# Minibinder variants against ribosomal protein uS15c

The target was uS15c, a protein of the small subunit of the chloroplast ribosome in flowering plants (Mesangiospermae). Its site was a mostly helical surface mixing lysines and arginines with hydrophobic and small polar residues. The binder was a 68-residue minibinder that met it with two helices.

Target sequence: MVKNSFISIISQEQEEKEENKGSVEFQVFSFTNKIRRLTSHLGLHKKDFSSQRGLRIILGKRQRLLAYLSKKNRVRYKKLIGQLDIREPKTR

Starting binder: SSDDDDREIARLEYAYGEQALEILKSVYERIKADDEGGSYSDAEKRRILDEADRDFRRLERDYERALQ

In silico complex, binder last:
Amino acid sequence: MVKNSFISIISQEQEEKEENKGSVEFQVFSFTNKIRRLTSHLGLHKKDFSSQRGLRIILGKRQRLLAYLSKKNRVRYKKLIGQLDIREPKTR
Amino acid sequence: SSDDDDREIARLEYAYGEQALEILKSVYERIKADDEGGSYSDAEKRRILDEADRDFRRLERDYERALQ
């Protein structure tokens, strides 16, 4: 179930575009929820290298979407990572 | 323009990320079904994971090709 405040953000993006599934916030939200459900149930272990590879691929792509959002709109980026409890990587 | 390129890369990231999620979901559903029914041996579970590894490697190659 999607949180009401996050639904409101997605709905505003949807009014601008017919298919809101293209918005970066929705994409990141979708990845995050699916990752958390799958990792919670899979019990990924150090020896399950196939699932670890898949998870690494997905997390990398989510990070690239977040980097795109951070470049395009830092206010939306900060709001999204706070709502999803995503730890911001340290800048060098 | 570079802004249009950035937007297209973001769409590519999402599309290949969704494909990776589908592979991982397939592993989960097959392993979960086996845990509930107890039908797969350790060797068969290993085969499921090896199939997934091959699928992830193919997906990475396709993604790299799409970036070119």

All structures and outcomes here came from computation, and no affinity was measured. Each mutant was built on and compared with the working design, the best sequence up to that point.

## L49Y

Leu49, in the binder's second helix, lay against target Asp48 and Ser50, with a backbone hydrogen bond to Ser50. The mutant scored above the start and became the working design. Tyr49 kept the Asp48 contact and the hydrogen bond, while binder Leu24 reached target Ile58. Other contacts were lost, so the reason for the gain was unclear.

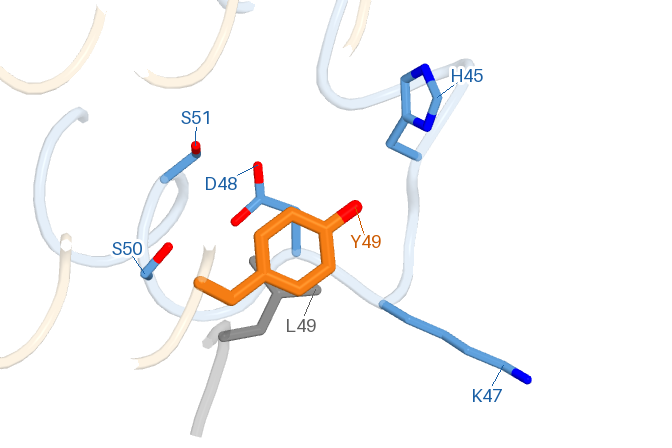
L49Y near target His45, Lys47, Asp48, Ser50 and Ser51, with the old side chain gray, the new one orange and target residues blue. Only one of the repeated predictions is pictured each time, with dashes for its possible hydrogen bonds; a bond that most other predictions lack is treated as absent in the text.

## Y14F

Tyr14, in the first helix, rested on target Gln27 and Phe31. Removing its hydroxyl was expected to reduce affinity, and tyrosine stayed. Phe14 still met Gln27, but neither it nor binder Glu18 touched Phe31, suggesting that the hydroxyl helped seat this stretch of helix.

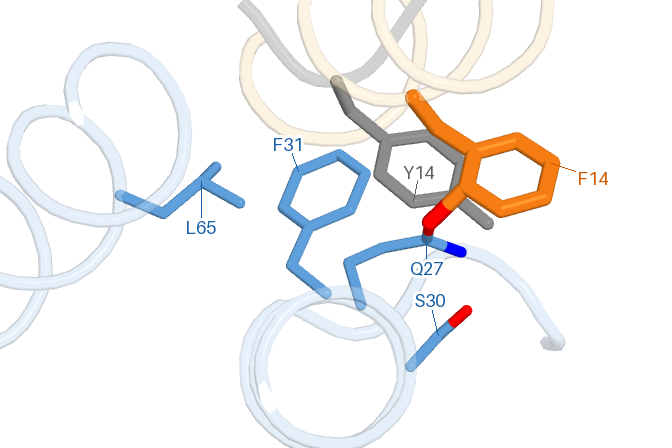
Y14F beside target Gln27, Ser30, Phe31 and Leu65.

## E13Q + R65N

Glu13, in the first helix, formed a salt bridge with target Lys61 and leaned on Arg64 and Leu65. Binder Arg65, in the second helix, had no consistent partner. The mutant was far less likely to bind, by the model, and was dropped. No reliable complex emerged. Losing a negative charge beside two basic residues was a plausible cause, though neither edit was tested alone.

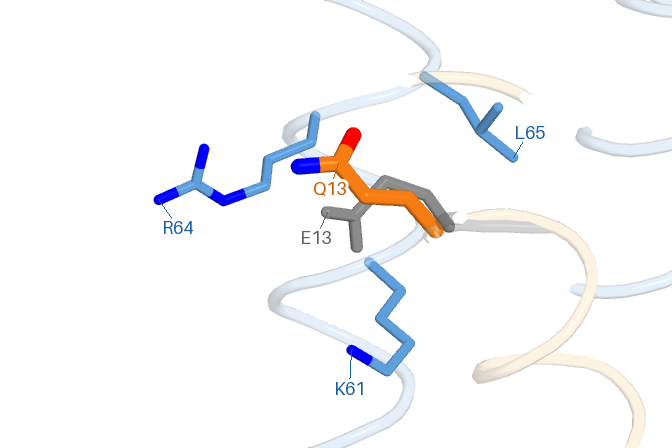
E13Q laid onto the earlier pose, near target Lys61, Arg64 and Leu65.

## E13Q + Y49F

This mutant neutralized Glu13, the partner of target Lys61, and took the hydroxyl from Tyr49, which touched target Asp48 and Ser50. It ranked far lower, so neither edit was kept. The binder could not be placed with confidence, and either change could have been responsible.

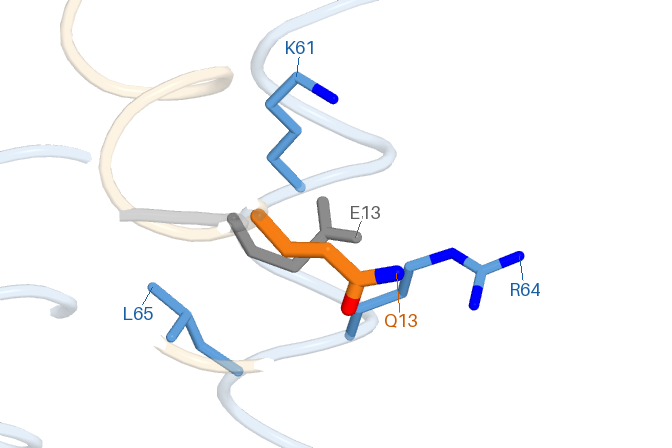
E13Q with target Lys61, Arg64 and Leu65, superimposed on the earlier pose.

## D53W

Binder Asp53, in the second helix, made a salt bridge with target Arg53. With tryptophan there, the binder was predicted to bind far more weakly, and aspartate was retained. The model found no dependable arrangement, probably because a bulky neutral ring could neither pair with the arginine nor fit easily in the same space.

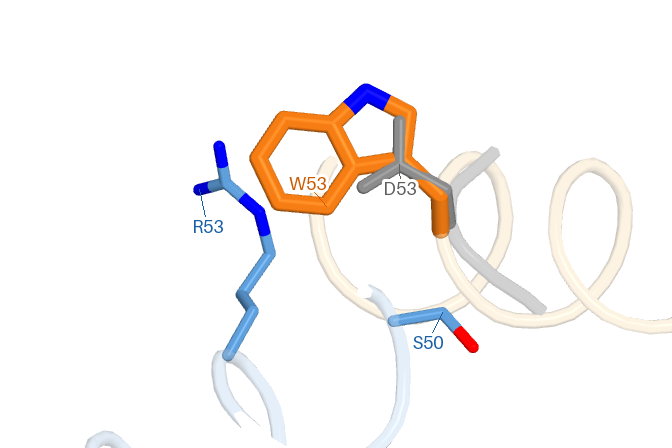
D53W laid onto the earlier pose, next to target Ser50 and Arg53.

## R57D

One turn along, binder Arg57 held its positive charge close to target Arg53. Reversing that charge was expected to enhance affinity, and the edit was carried forward. Asp57 formed a salt bridge with Arg53, and binder Asp53 added hydrogen bonds to target Ser50 and Arg53. Turning a repulsion into an attraction was the likely benefit.

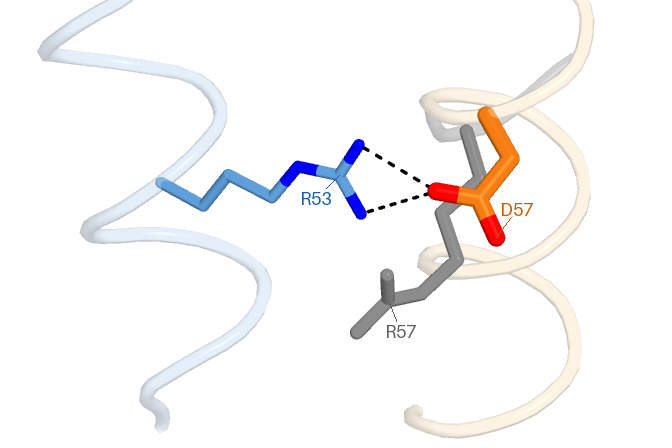
R57D beside target Arg53.

## I31L

Ile31, in the first helix, sat against target His45. The leucine mutant scored below the working design and was set aside. Leu31 made no lasting contact, and binder Asp35 lost its hydrogen bond to His45. Since the two side chains are the same size, the difference in branching probably mattered.

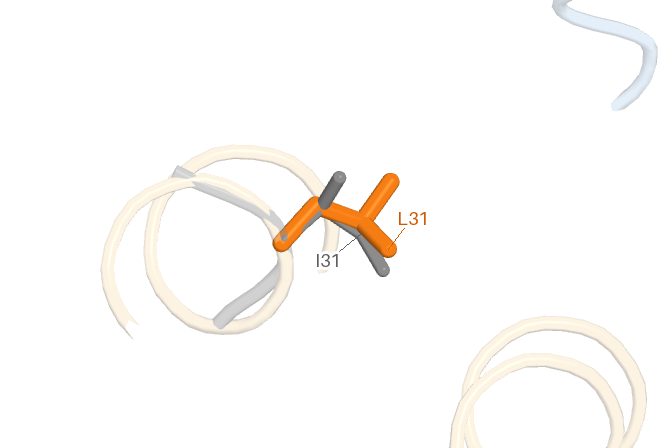
I31L with the old binder laid onto the new pose and no target residue near enough to draw.

## D53Y + F56A

Binder Asp53 bonded to target Ser50 and Arg53, while Phe56 covered target Arg53, Gly54 and Ile57. Replacing both made binding much less likely, by the model, and the working design stood. There was no trustworthy pose to inspect. The lost charge, the lost aromatic surface or both may have undermined the second helix's hold.

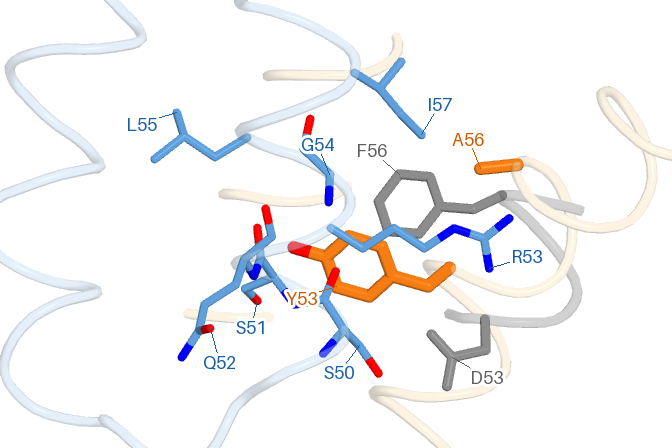
D53Y + F56A laid onto the earlier pose, among target residues including Ser50, Arg53, Gly54 and Ile57.

## Y49F

Tyr49 now lay against both Asp48 and Ser50 of the target and retained its backbone hydrogen bond to Ser50. The phenylalanine mutant ranked far lower and was discarded. Its position on the target was uncertain. The hydroxyl appeared important, but the contacts did not show why.

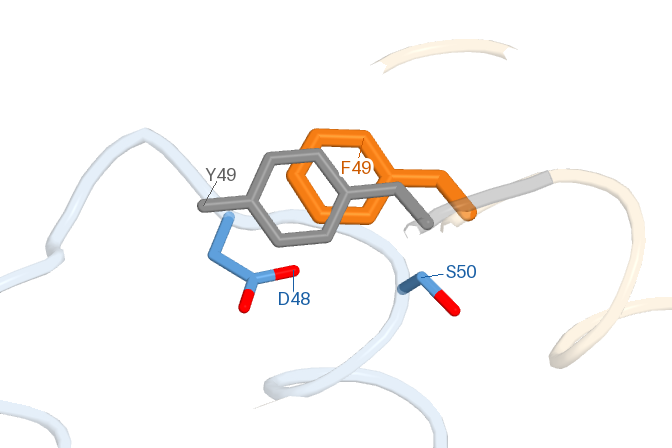
Y49F next to target Asp48 and Ser50.

## E13D + L21F

Glu13 paired with target Lys61, and Leu21, midway along the first helix, touched target Phe31, Lys34 and Ile58. This mutant was predicted to bind more tightly and became the working design. The shorter Asp13 moved its salt bridge to target Arg64 while still touching Lys61 and Leu65. Phe21 traded target Phe31 for Leu38, and binder Tyr28 gained a hydrogen bond to target Ser51. The new charge pairing or fuller hydrophobic packing could have helped, but this mutant could not separate them.

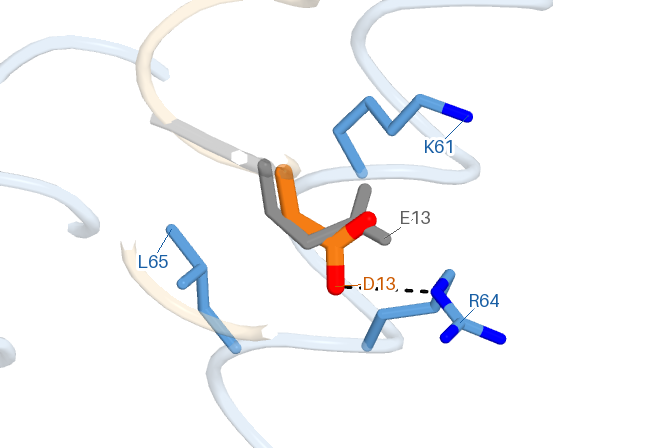
E13D among target Lys61, Arg64 and Leu65.

## Y14M

Tyr14 still rested on target Gln27 and Phe31. Methionine scored far below it and was not adopted. No well-defined complex was predicted. Together with Y14F, this suggested that the position needed tyrosine's ring with its polar tip, and that hydrophobicity alone was insufficient.

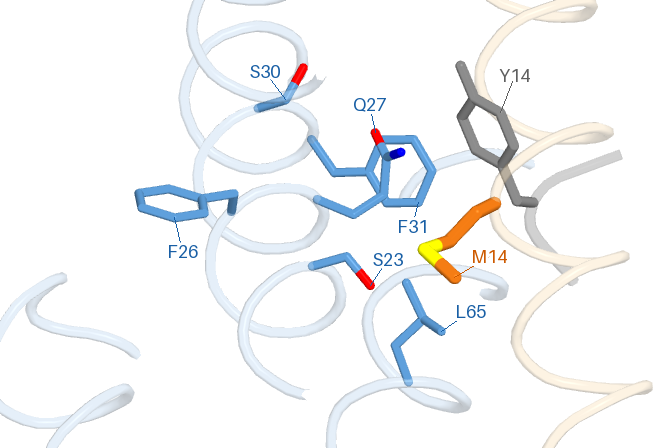
Y14M near target residues including Phe26, Gln27, Ser30 and Phe31.

## D6G

Asp6, early in the first helix, touched target Tyr68 and formed a salt bridge with Lys71. Glycine was expected to reduce affinity greatly, so aspartate stayed. Gly6 only grazed Tyr68, binder Ala10 lost that ring too, and Asp13 no longer nestled against target Arg64 and Leu65. The missing salt bridge and glycine's poor helix propensity may have loosened this end of the interface.

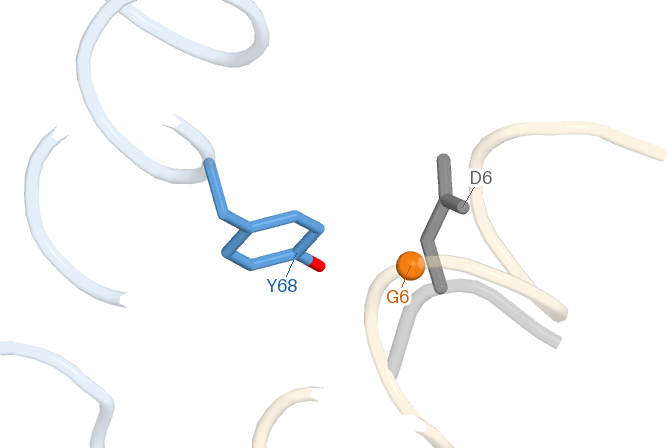
D6G beside target Tyr68, with the old binder laid onto the new pose.

## E18K

Glu18, in the first helix, lay on target Phe31 and paired with Lys34. By the model, the lysine mutant was far less likely to bind, and it was dropped. It yielded no convincing complex, plausibly because the edit put one positive charge opposite another.

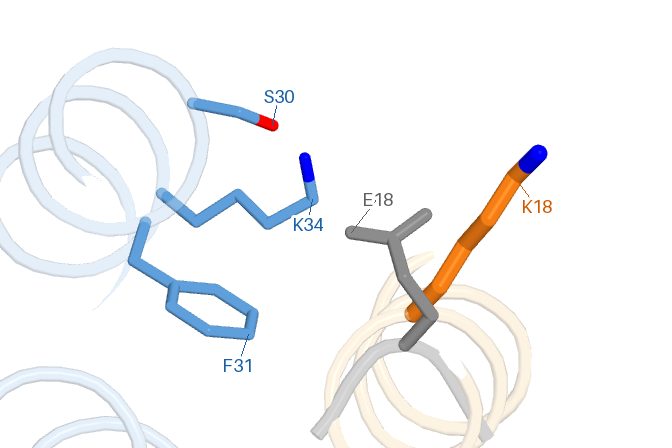
E18K with target Ser30, Phe31 and Lys34.

## D13E

Asp13 contacted target Lys61, Arg64 and Leu65, with its salt bridge to Arg64. Restoring glutamate gave a mutant that ranked lower, so Asp13 remained. Glu13 switched the bridge back to Lys61, and binder Tyr28 lost contact with target Leu38. With Phe21 present, the shorter acid seemed better placed, implying that E13D had contributed to the earlier gain.

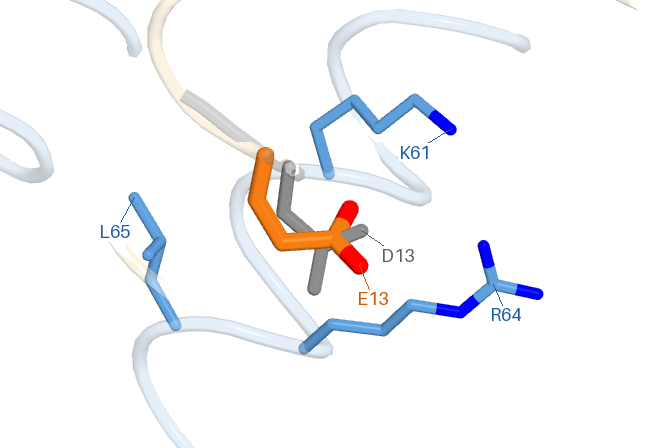
D13E beside target Lys61, Arg64 and Leu65.

## F21L + L24A

Phe21 met target Lys34, Leu38 and Ile58, and its helical neighbor Leu24 covered target Leu38, Ser50, Ser51 and Gly54. With both made smaller, the binder was predicted to bind much more weakly, and neither edit was kept. Leu21 held the same partners, but Ala24 lost Leu38 and only brushed the others. Binder Tyr28 also lost its contacts with target Leu38 and Ser51. This hinted at a gap around position 24, although the edits were not separated.

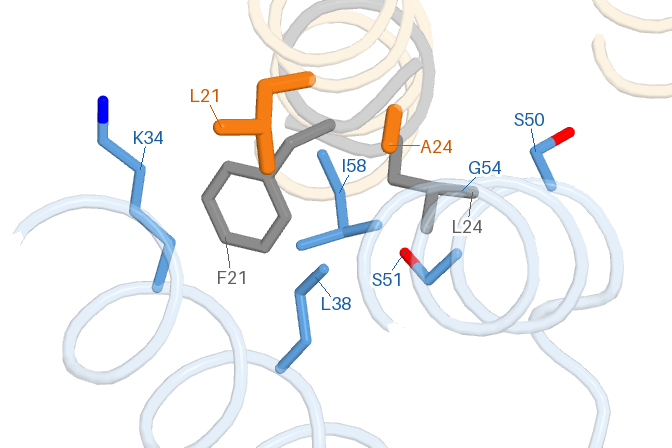
F21L + L24A near target Lys34, Leu38, Ser50, Ser51, Gly54 and Ile58, with the old binder laid onto the new pose.

## D13K + F21A

Asp13 paired with target Arg64, and Phe21 sat among target Lys34, Leu38 and Ile58. The double mutant scored far below the working design and was rejected. The model could not settle on a binding mode. Charge repulsion and lost hydrophobic packing were both reasonable explanations.

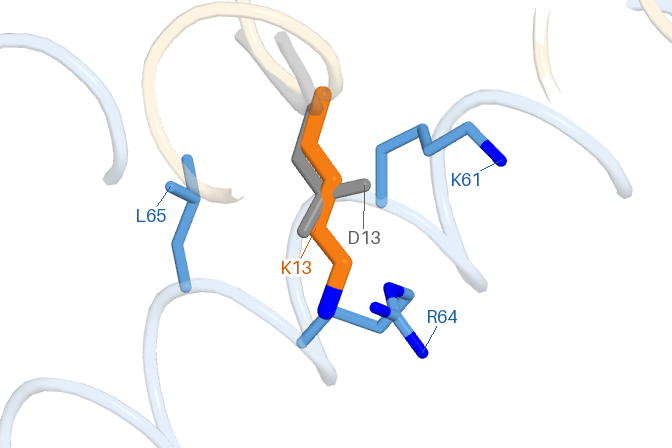
D13K laid onto the earlier pose, near target Lys61, Arg64 and Leu65.

## E13D + L21F + L49Y + R57D

The overall best design carried these four edits and ranked far higher than the start, with a confidently predicted interface.

Final binder: SSDDDDREIARLDYAYGEQAFEILKSVYERIKADDEGGSYSDAEKRRIYDEADRDFDRLERDYERALQ

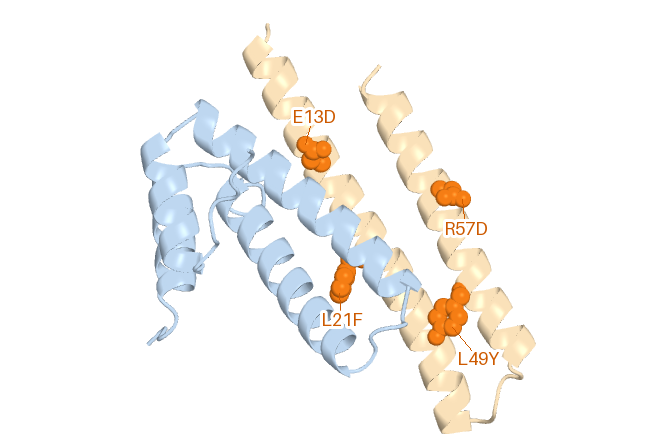
The whole final complex, with the target pale blue, the binder pale orange and side chains that differ from the start as orange spheres.

## What the target wants from a binder

The predictions favored acidic side chains opposite the target's basic ones. On the binder's first helix, Asp6, Asp13 and Glu18 paired with target Lys71, Arg64 and Lys34, respectively, and aspartate was preferred to glutamate at 13. On the second, Asp53, Asp57 and Glu60 gathered around target Arg53.

Between these charges, the favored design placed large hydrophobic residues: Phe21 and Leu24 by target Leu38, and Phe56 over target Gly54 and Ile57. Their individual shares remained uncertain because they were only edited in double mutants. Tyrosine was preferred to phenylalanine at binder positions 14 and 49, and isoleucine to leucine at 31, although neither Tyr49 nor Ile31 held a steady contact in the final model.

The predictions argued against putting positive charges opposite the target's lysines and arginines, removing the paired acids, replacing either of those tyrosines, or trimming the central hydrophobic residues to alanine.